A nanobody against a ketosteroid isomerase-like protein from Sphingobium boeckii

The nanobody covered a surface of this Sphingobium boeckii protein where helices meet a set of strands, with loops around the edge. The patch mixes aromatic and aliphatic side chains with polar and charged ones. All structures and binding outcomes here were computed, and none was measured in an experiment.

Target sequence: MPRLGFSCDQSILWRHSMRDAKAQEISDGILQMYRSRDAGFLAKMAADDFVFWDNVSVVEKTVDTIMTEFNQHVGQFESLDATPVRFEPLSDGFLLQYVVQGFVERDESAKDQHVCLIVRLKEGRIARIDEYCDSGG

Starting nanobody sequence: EVQLVESGGGLVQAGGSLRLSCAASGSTSPSYANRWYRQAPGKQRELVASIRYSGSTNYVDSVKGRFTISRDNAENTLYLQMNSLKPEDTAVYYCWDYVGFFPGFDYWGQGTQVTVSS

Predicted starting complex, target first:
């Protein structure tokens, strides 16, 4: 059997493993925001040039704006959770698909809303979140 | 709880003008409302105007050339300048904000009444 080189190849695999572990940690933190009802994680992890964008409004938002909107709106839910569906590491971030499960007491209704995030990371920080969803109607 | 608050509505004669404003109430937090809708009695709510991050705008055909949507980022306020008003513009006007991370839970204000008399 041919002998594999261990120095360069192992260094590259180790960096990919650490990159993917960081991406997974950030993806878990995003989901935890729903369970803790607090978006402070975004402020902690945001790069200086952080942008949030979504395909429905097409407005770009700062970390302060999206965190404040999140924190202001979690209070309307009697129950709120987020369930991961798919996580895929990418060379510069990750794709995260999940379901937001929320019940709004005043409407006495439950909704399951599917979300896809494409997250770009820069030096272990979130540089951009692109949210794709159907706004329903 | 944050509420979008529309203002600037009222009664105006045909051919007149109004300027609508939309901002978040009770918070230092910005509203990023970027669309105006309207609902006339007995009709479905319809999109009137939208503005994108690029500054590009879109209008329903019936208001093109008469209405102008704009946004003041320093004041976090969305505007609708309504000129050459017609009785058919009579409706309750709503601004709309998409709340990220909560698709399907988009946010509306209570609306502001615009009444255009002939």
């Amino acid at each position: 059997m041919p002998r594999l080189g261990f120095s360069c190849d192992q260094s590259i695999l180790w960096r990919h493993s650490m990159r993917d572990a960081k991406a997974q940690e950030i993806s878990d933190g995003i989901l935890q925001m729903y369970r803790s009802r607090d978006a402070g994680f975004l402020a902690k992890m945001a790069a200086d040039d952080f942008v949030f964008w979504d395909n429905v409004s097409v407005v770009e938002k700062t970390v302060d704006t999206i965190m404040t909107e999140f924190n202001q709106h979690v209070g309307q839910f009697e129950s709120l959770d987020a369930t991961p569906v798919r996580f895929e590491p990418l060379s510069d971030g990750f794709l995260l698909q999940y379901v937001v499960q929320g019940f709004v007491e005043r409407d006495e209704s439950a909704k399951d809303q599917h979300v896809c995030l494409i997250v770009r990371l820069k030096e272990g920080r979130i540089a951009r979140i692109d949210e794709y969803c159907d706004s329903g109607g | 709880e944050v509420q979008l608050v529309e203002s600037g509505g009222g009664l105006v004669q045909a051919g007149g003008s109004l300027r609508l404003s939309c901002a978040a109430s009770g918070s230092t937090s910005p509203s990023y409302a970027n669309r105006w809708y309207r609902q006339a009695p007995g009709k479905q709510r319809e999109l009137v105007a939208s503005i994108r991050y690029s500054g590009s705008t879109n209008y329903v055909d019936s208001v093109k050339g008469r209405f102008t949507i704009s946004r003041d980022n320093a004041e976090n306020t969305l505007y609708l300048q309504m000129n050459s008003l017609k009785p058919e513009d009579t409706a309750v006007y709503y601004c709309w904000d998409y709340v990220g991370f909560f698709p399907g839970f988009d946010y509306w204000g209570q609306g502001t009444q615009v009444t255009v008399s002939s």

Numbering runs sequentially along each chain and follows no antibody scheme. Each design was made from the best design so far and compared with it.

The first design, N34L+Y98N, was a large predicted loss. In CDR3, the binder's Tyr98 had rested on the target's Asp54, Val56, Glu131 and Cys133 and hydrogen-bonded to Glu131, whereas its CDR1 Asn34 only grazed target Ser57. The variant could not be placed reliably, but losing the broad ring seems the likelier cause.

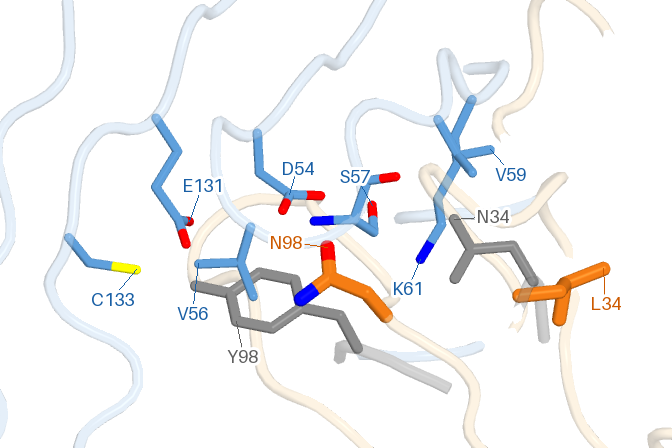
Y98N+N34L laid onto the earlier pose near target Asp54, Val56 and Glu131, with old side chains gray, new ones orange and target residues blue. Each close-up shows one of several predicted models, with close polar atoms joined by dashes; a bond that most other predictions lack is treated as absent in the text.

Y98E+V99I was predicted to impair binding, again with no trustworthy pose. Glutamate would put a negative charge where the binder's tyrosine had met target Asp54 and Glu131, a plausible repulsion. The enlargement of CDR3 Val99, which lay against target His73, may also have mattered.

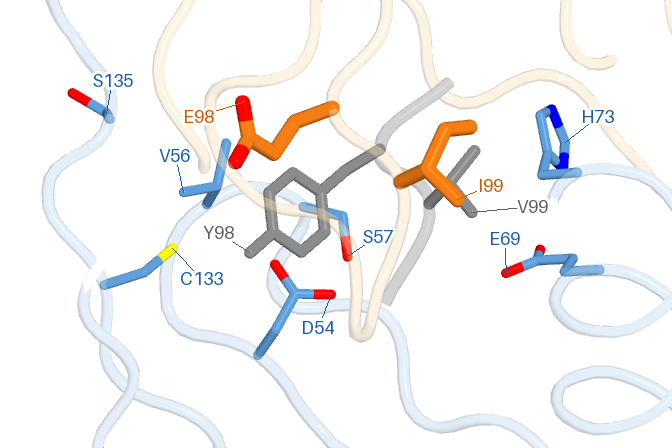
Y98E+V99I with target Asp54, Val56 and His73.

F101G+F102R came out far behind in the prediction. At the tip of CDR3, Phe101 had filled a hydrophobic pocket lined by target Met33, Tyr34, Leu42, Phe52, Ile66 and Phe70. Beside it, Phe102 had covered target Tyr34, Phe70, His73, Val74, Phe77 and Leu80. No clear pose emerged, presumably because glycine fills nothing and arginine brings charge to a greasy surface.

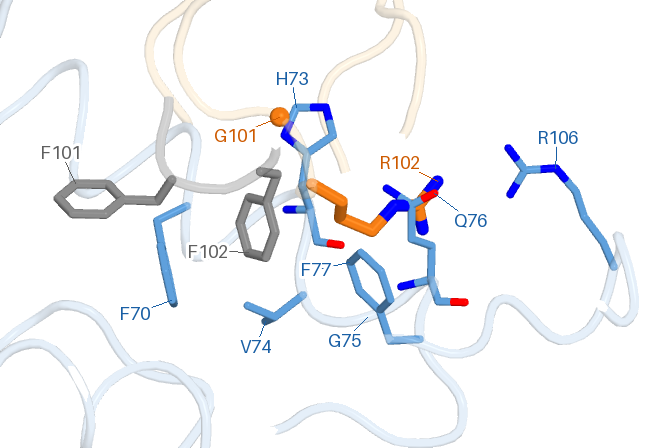
F101G+F102R laid onto the earlier pose near target Phe70, His73, Val74 and Phe77.

Y32L+F102Y was computed to be strongly unfavorable. The binder's Tyr32, in CDR1, had lain across target Val59, Lys61 and Thr65. Leucine removed that flat ring, while tyrosine at 102 added a hydroxyl among largely nonpolar neighbors. Without a dependable structure, either could have been responsible.

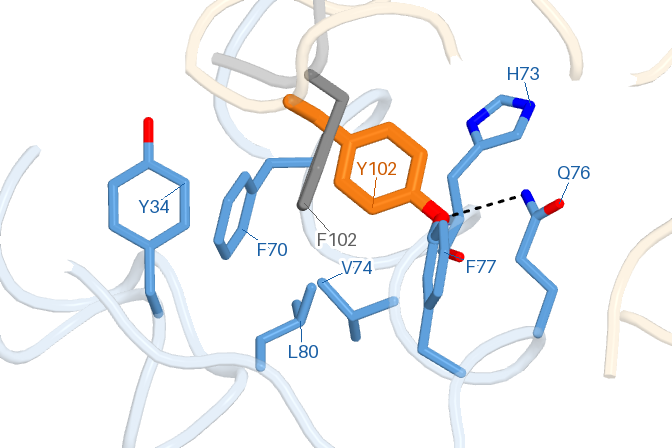
F102Y with target Tyr34, Phe70, Val74 and Phe77.

N34D+R35L was a predicted loss and gave no settled pose. These CDR1 residues had only brushed target Ser57 and Val56, respectively, so their contacts explain little. Together the mutations made the binder more negative, which might suit this acidic part of the target poorly.

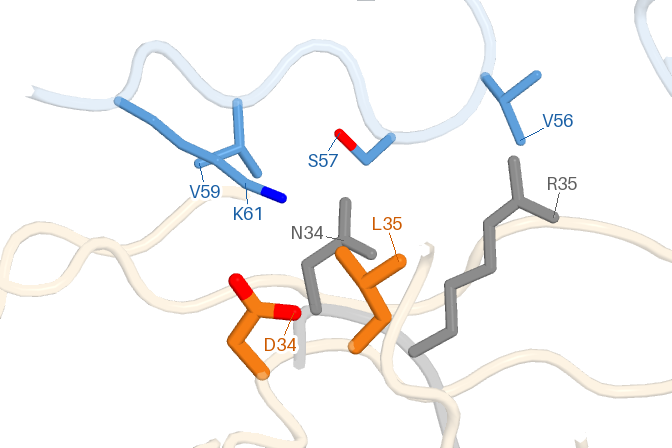
R35L+N34D with target Val56, Ser57 and Lys61.

D97F+V99N+F102I was predicted to impair binding severely. Replacing CDR3 Asp97 removed a like charge near target Glu69, which might have helped. However, the binder also gave up the valine against target His73 and the ring against Phe70 and Phe77. The pose was too uncertain to separate these effects.

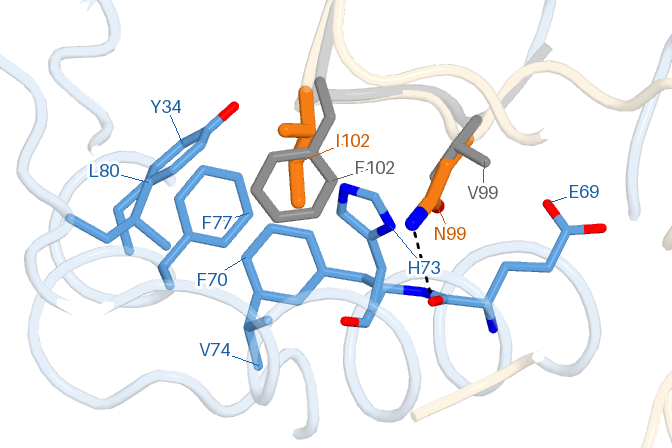
F102I+V99N with target Phe70, His73 and Phe77.

N34Q+F102P came out ahead in the prediction and became the best design so far. The binder's Gln34 made no persistent contact, and Pro102 kept only target Phe70 from the phenylalanine's broad footprint. Elsewhere, binder Ala33 reached target Val56, and binder Tyr37 and Trp96 reached Gly136. Proline restricts the backbone and may have reseated the loop, although neither mutation was tested alone.

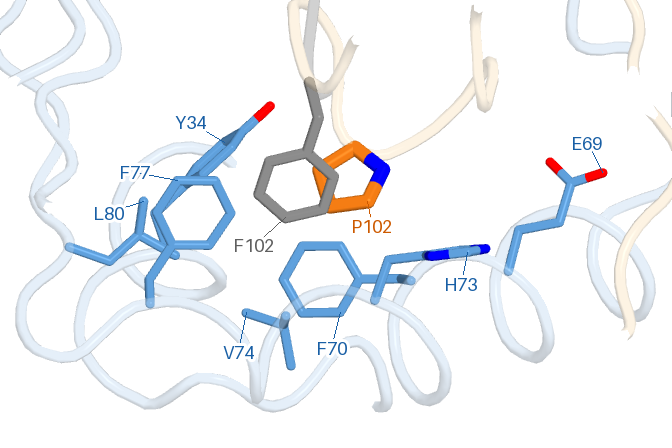
F102P with target Tyr34, Phe70 and Phe77.

A33V+F105Y left predicted binding about unchanged and was not kept. Valine at CDR1 position 33 touched target Val56, as alanine had. In CDR3, Tyr105 stayed on target Phe77 but traded Leu80 and Val100 for Lys111. The binder's Gly104 gained a backbone hydrogen bond to target Gln113, while its Glu1 lost a salt bridge to Arg106, so the changes may have offset each other.

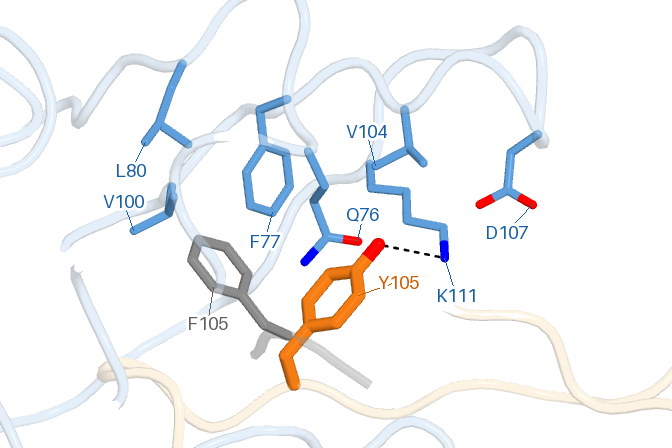
F105Y with target Phe77, Leu80, Val100 and Lys111.

With Y32F+F101L, the predicted loss was large, and no reliable pose remained. By now the binder's Tyr32 lay on target Ser57, Val59, Lys61 and Glu69, with a hydrogen bond to Glu69 that a phenylalanine side chain cannot make. The binder's Phe101 had still occupied the pocket around target Met33, Leu42 and Phe52, which leucine would probably fill less fully.

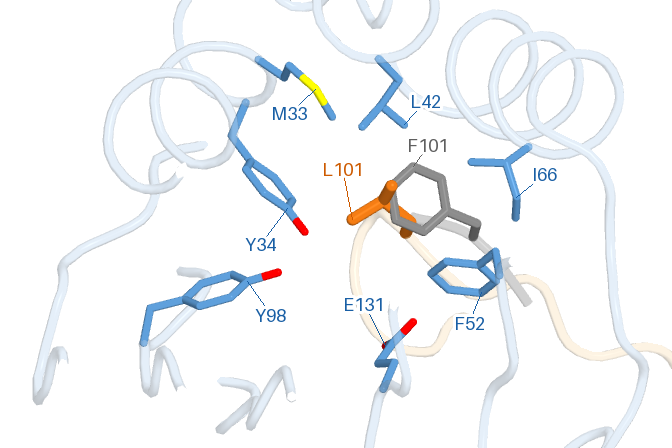
F101L with target Met33, Leu42, Phe52 and Ile66.

G100D+G104S was computed to be highly unfavorable. Both CDR3 glycines had made only glancing contacts. The binder's Asp100 formed a salt bridge with target Lys61, but also sat close to Asp54, Glu69 and Glu131. Its Ser104 hydrogen-bonded to target Glu131, while its Asp106 lost a salt bridge to Lys111. Repulsion within the acidic cluster probably outweighed the new bonds.

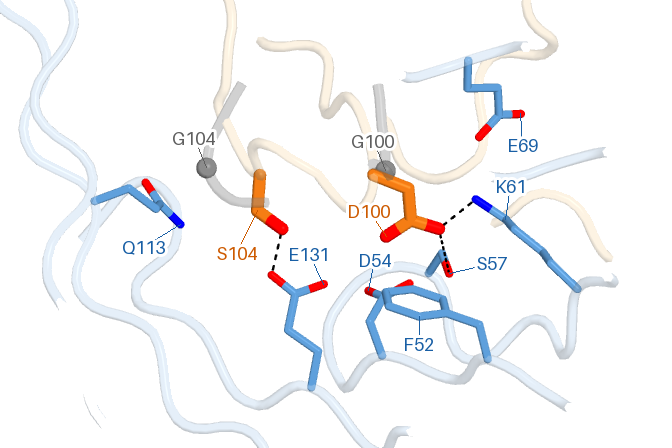
G100D+G104S with target Asp54, Lys61, Glu69 and Glu131.

Y98H+V99R came out level in the prediction and was set aside. The binder's His98 lay on target Val56 and Ser57, without the tyrosine's hydrogen bonds to Asp54 and Glu131. Its Arg99 only skimmed target Glu69 and His73, where valine had packed against His73. Since asparagine and glutamate at 98 had both appeared in predicted losses, a ring there may matter more than those bonds.

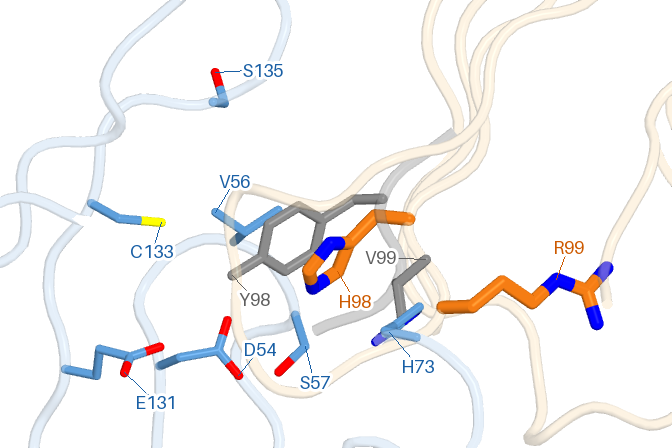
Y98H+V99R with target Asp54, Val56, His73 and Glu131.

G100N+P102L was predicted to improve binding and became the best design so far. Where glycine had offered almost nothing, the binder's Asn100 packed on target Phe52 and Asp54 and hydrogen-bonded to Asp54, Glu131 and, through its backbone, Lys61. A neutral amide can donate to carboxylates that would repel aspartate. The binder's Leu102 left target Phe70 for the pocket at Phe52, Ile66 and Leu117, adding a backbone hydrogen bond to Tyr34, while binder Phe101 picked up Glu69. The loop tip had apparently rearranged, and both mutations may have contributed.

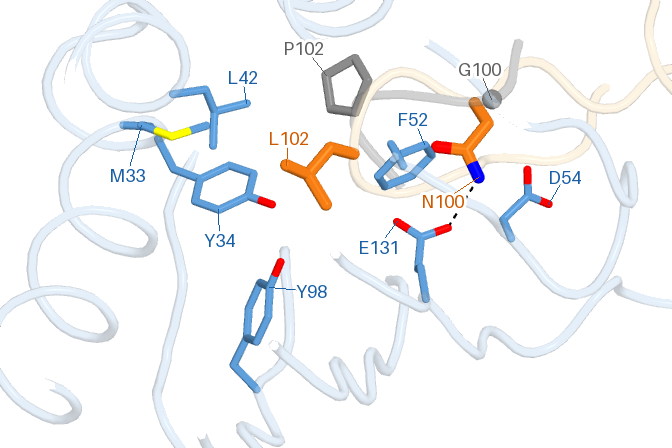
P102L+G100N with target Tyr34, Phe52, Asp54 and Glu131.

W96S+L102F+F105Y was a predicted gain and was carried forward. The binder's Phe102 kept leucine's contacts and extended to target Ile30, Met33, Leu42 and Ile129. In the same loop, Ser96 gave up tryptophan's contacts with target Val56 and Ser135, and Tyr105 moved from around target Phe77 and Lys111 onto Phe103. Fuller occupation of the pocket is the most appealing explanation, though the mutations came together.

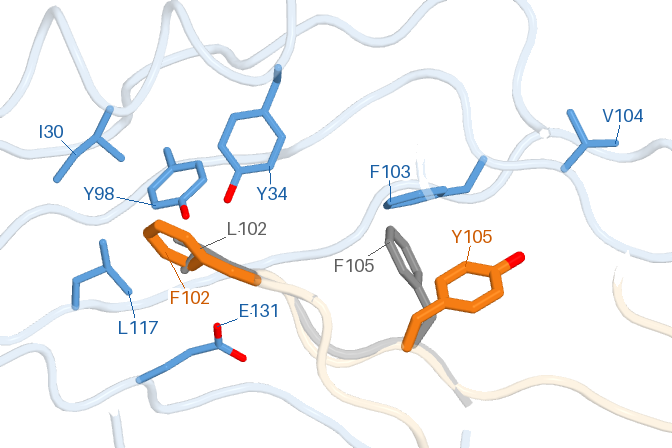
L102F+F105Y with target Ile30, Tyr34, Phe103 and Leu117.

S27T+S29H+N100R fell far behind in the prediction, with no credible pose. In CDR1, Ser27 had hardly touched target His73, but Ser29 had hydrogen-bonded to it and packed on Glu69. Arginine at binder position 100 would complement the target's acids, yet may have been too long for asparagine's place against Phe52 and Asp54, near the positive Lys61.

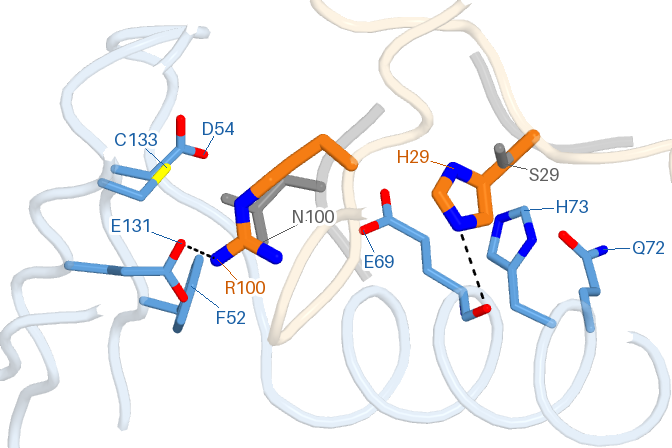
N100R+S29H with target Phe52, Asp54, His73 and Glu131.

S29H+Y32K was predicted to impair binding greatly and also could not be placed with confidence. Histidine again replaced the binder's small serine beside target Glu69 and His73. Lysine at 32 might have paired with target Glu69, but it lacked tyrosine's flat face for Val59 and would have brought a like charge toward Lys61.

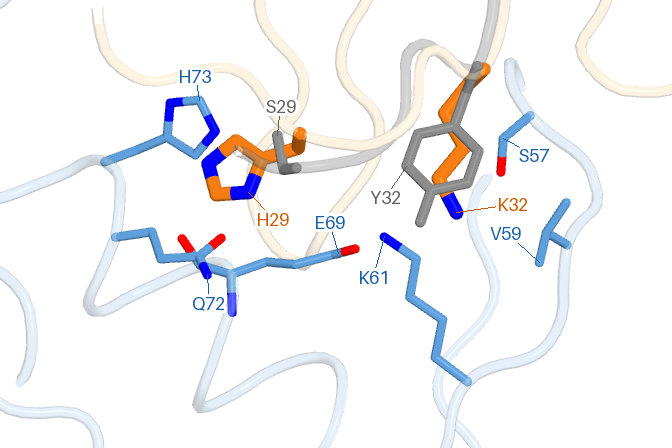
Y32K+S29H laid onto the earlier pose near target Val59, Lys61, Glu69 and His73.

Y32A+A33F was computed to be unfavorable, and the pose shifted. The binder's Ala32 retained only target Val59, losing Ser57, Lys61 and the hydrogen bond to Glu69. Its Phe33 packed on target Val56 and Ser57, where alanine had scarcely touched Val56, but its Ser29 came away from Glu69 and His73. The neighboring ring apparently could not stand in for the tyrosine.

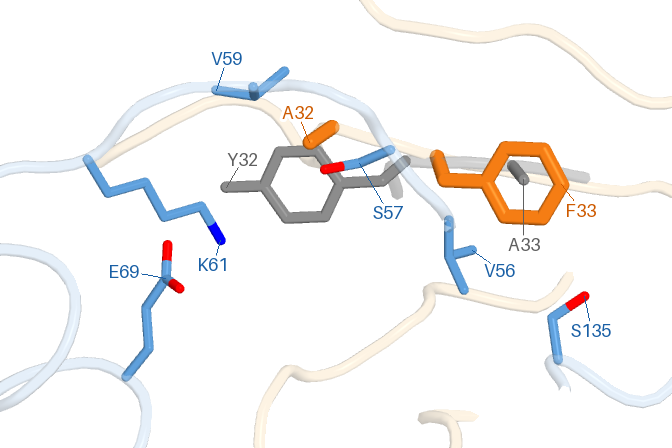
Y32A+A33F with target Val56, Ser57, Val59 and Glu69.

N100G+Y105F came out behind in the prediction. The binder's Gly100 merely grazed target Lys61 and Glu69, without asparagine's packing or hydrogen bonds, and Phe105 returned from target Phe103 to Phe77 and Lys111. Exchanging phenylalanine and tyrosine at 105 had been part of a neutral design earlier, so losing Asn100 was probably the greater cost.

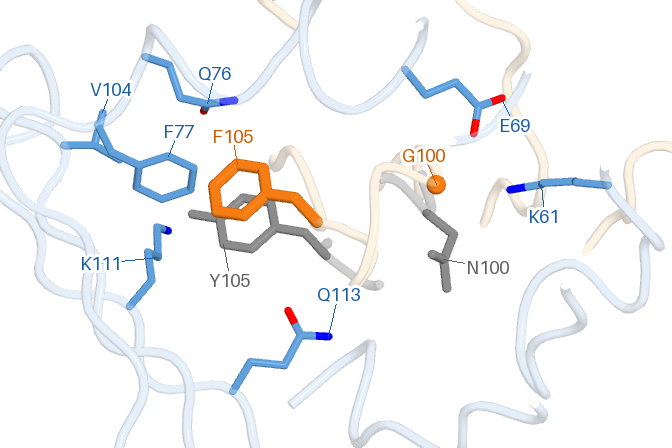
N100G+Y105F with target Lys61, Glu69, Phe77 and Lys111.

The best design overall was the one produced by W96S+L102F+F105Y. It differed from the start by N34Q+W96S+G100N+F105Y, with position 102 back at phenylalanine but in a new site. It came out far ahead of the start in the prediction, with a confidently modelled interface.

Final nanobody sequence: EVQLVESGGGLVQAGGSLRLSCAASGSTSPSYAQRWYRQAPGKQRELVASIRYSGSTNYVDSVKGRFTISRDNAENTLYLQMNSLKPEDTAVYYCSDYVNFFPGYDYWGQGTQVTVSS

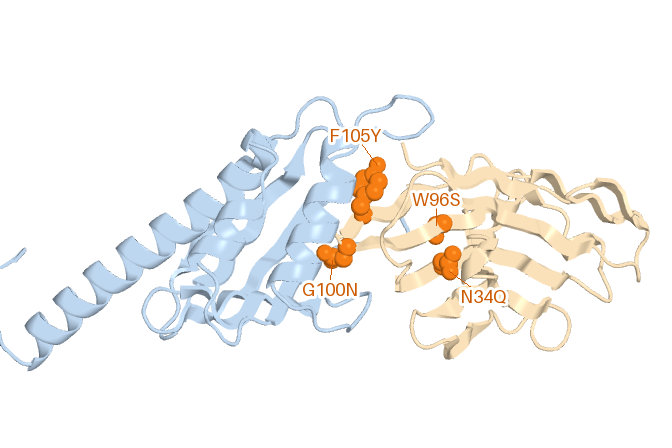
The whole final complex, with the target pale blue, the binder pale orange and side chains that differ from the start as orange spheres.

On this target, the predictions favored a large hydrophobic side chain from the tip of CDR3 in the pocket around target Met33, Leu42, Phe52, Ile66 and Leu117. The binder's Phe101 supplied it at first and Phe102 at the end, when Phe101 lay against target Glu69, His73 and Val74. Beside the pocket, they favored a neutral hydrogen-bond donor, binder Asn100, for the target's acidic Asp54 and Glu131, and a ring at binder position 98 over target Val56. In CDR1, they favored Tyr32 across target Val59, Lys61 and Glu69, with a small polar Ser29 by target His73. Either phenylalanine or tyrosine seemed acceptable at binder position 105.

The binder changes to avoid, judging from predictions for combined mutations, were negative charge at 98 or 100, arginine at 100 or 102, histidine at 29, a smaller side chain at 101 and any of the tested replacements for Tyr32.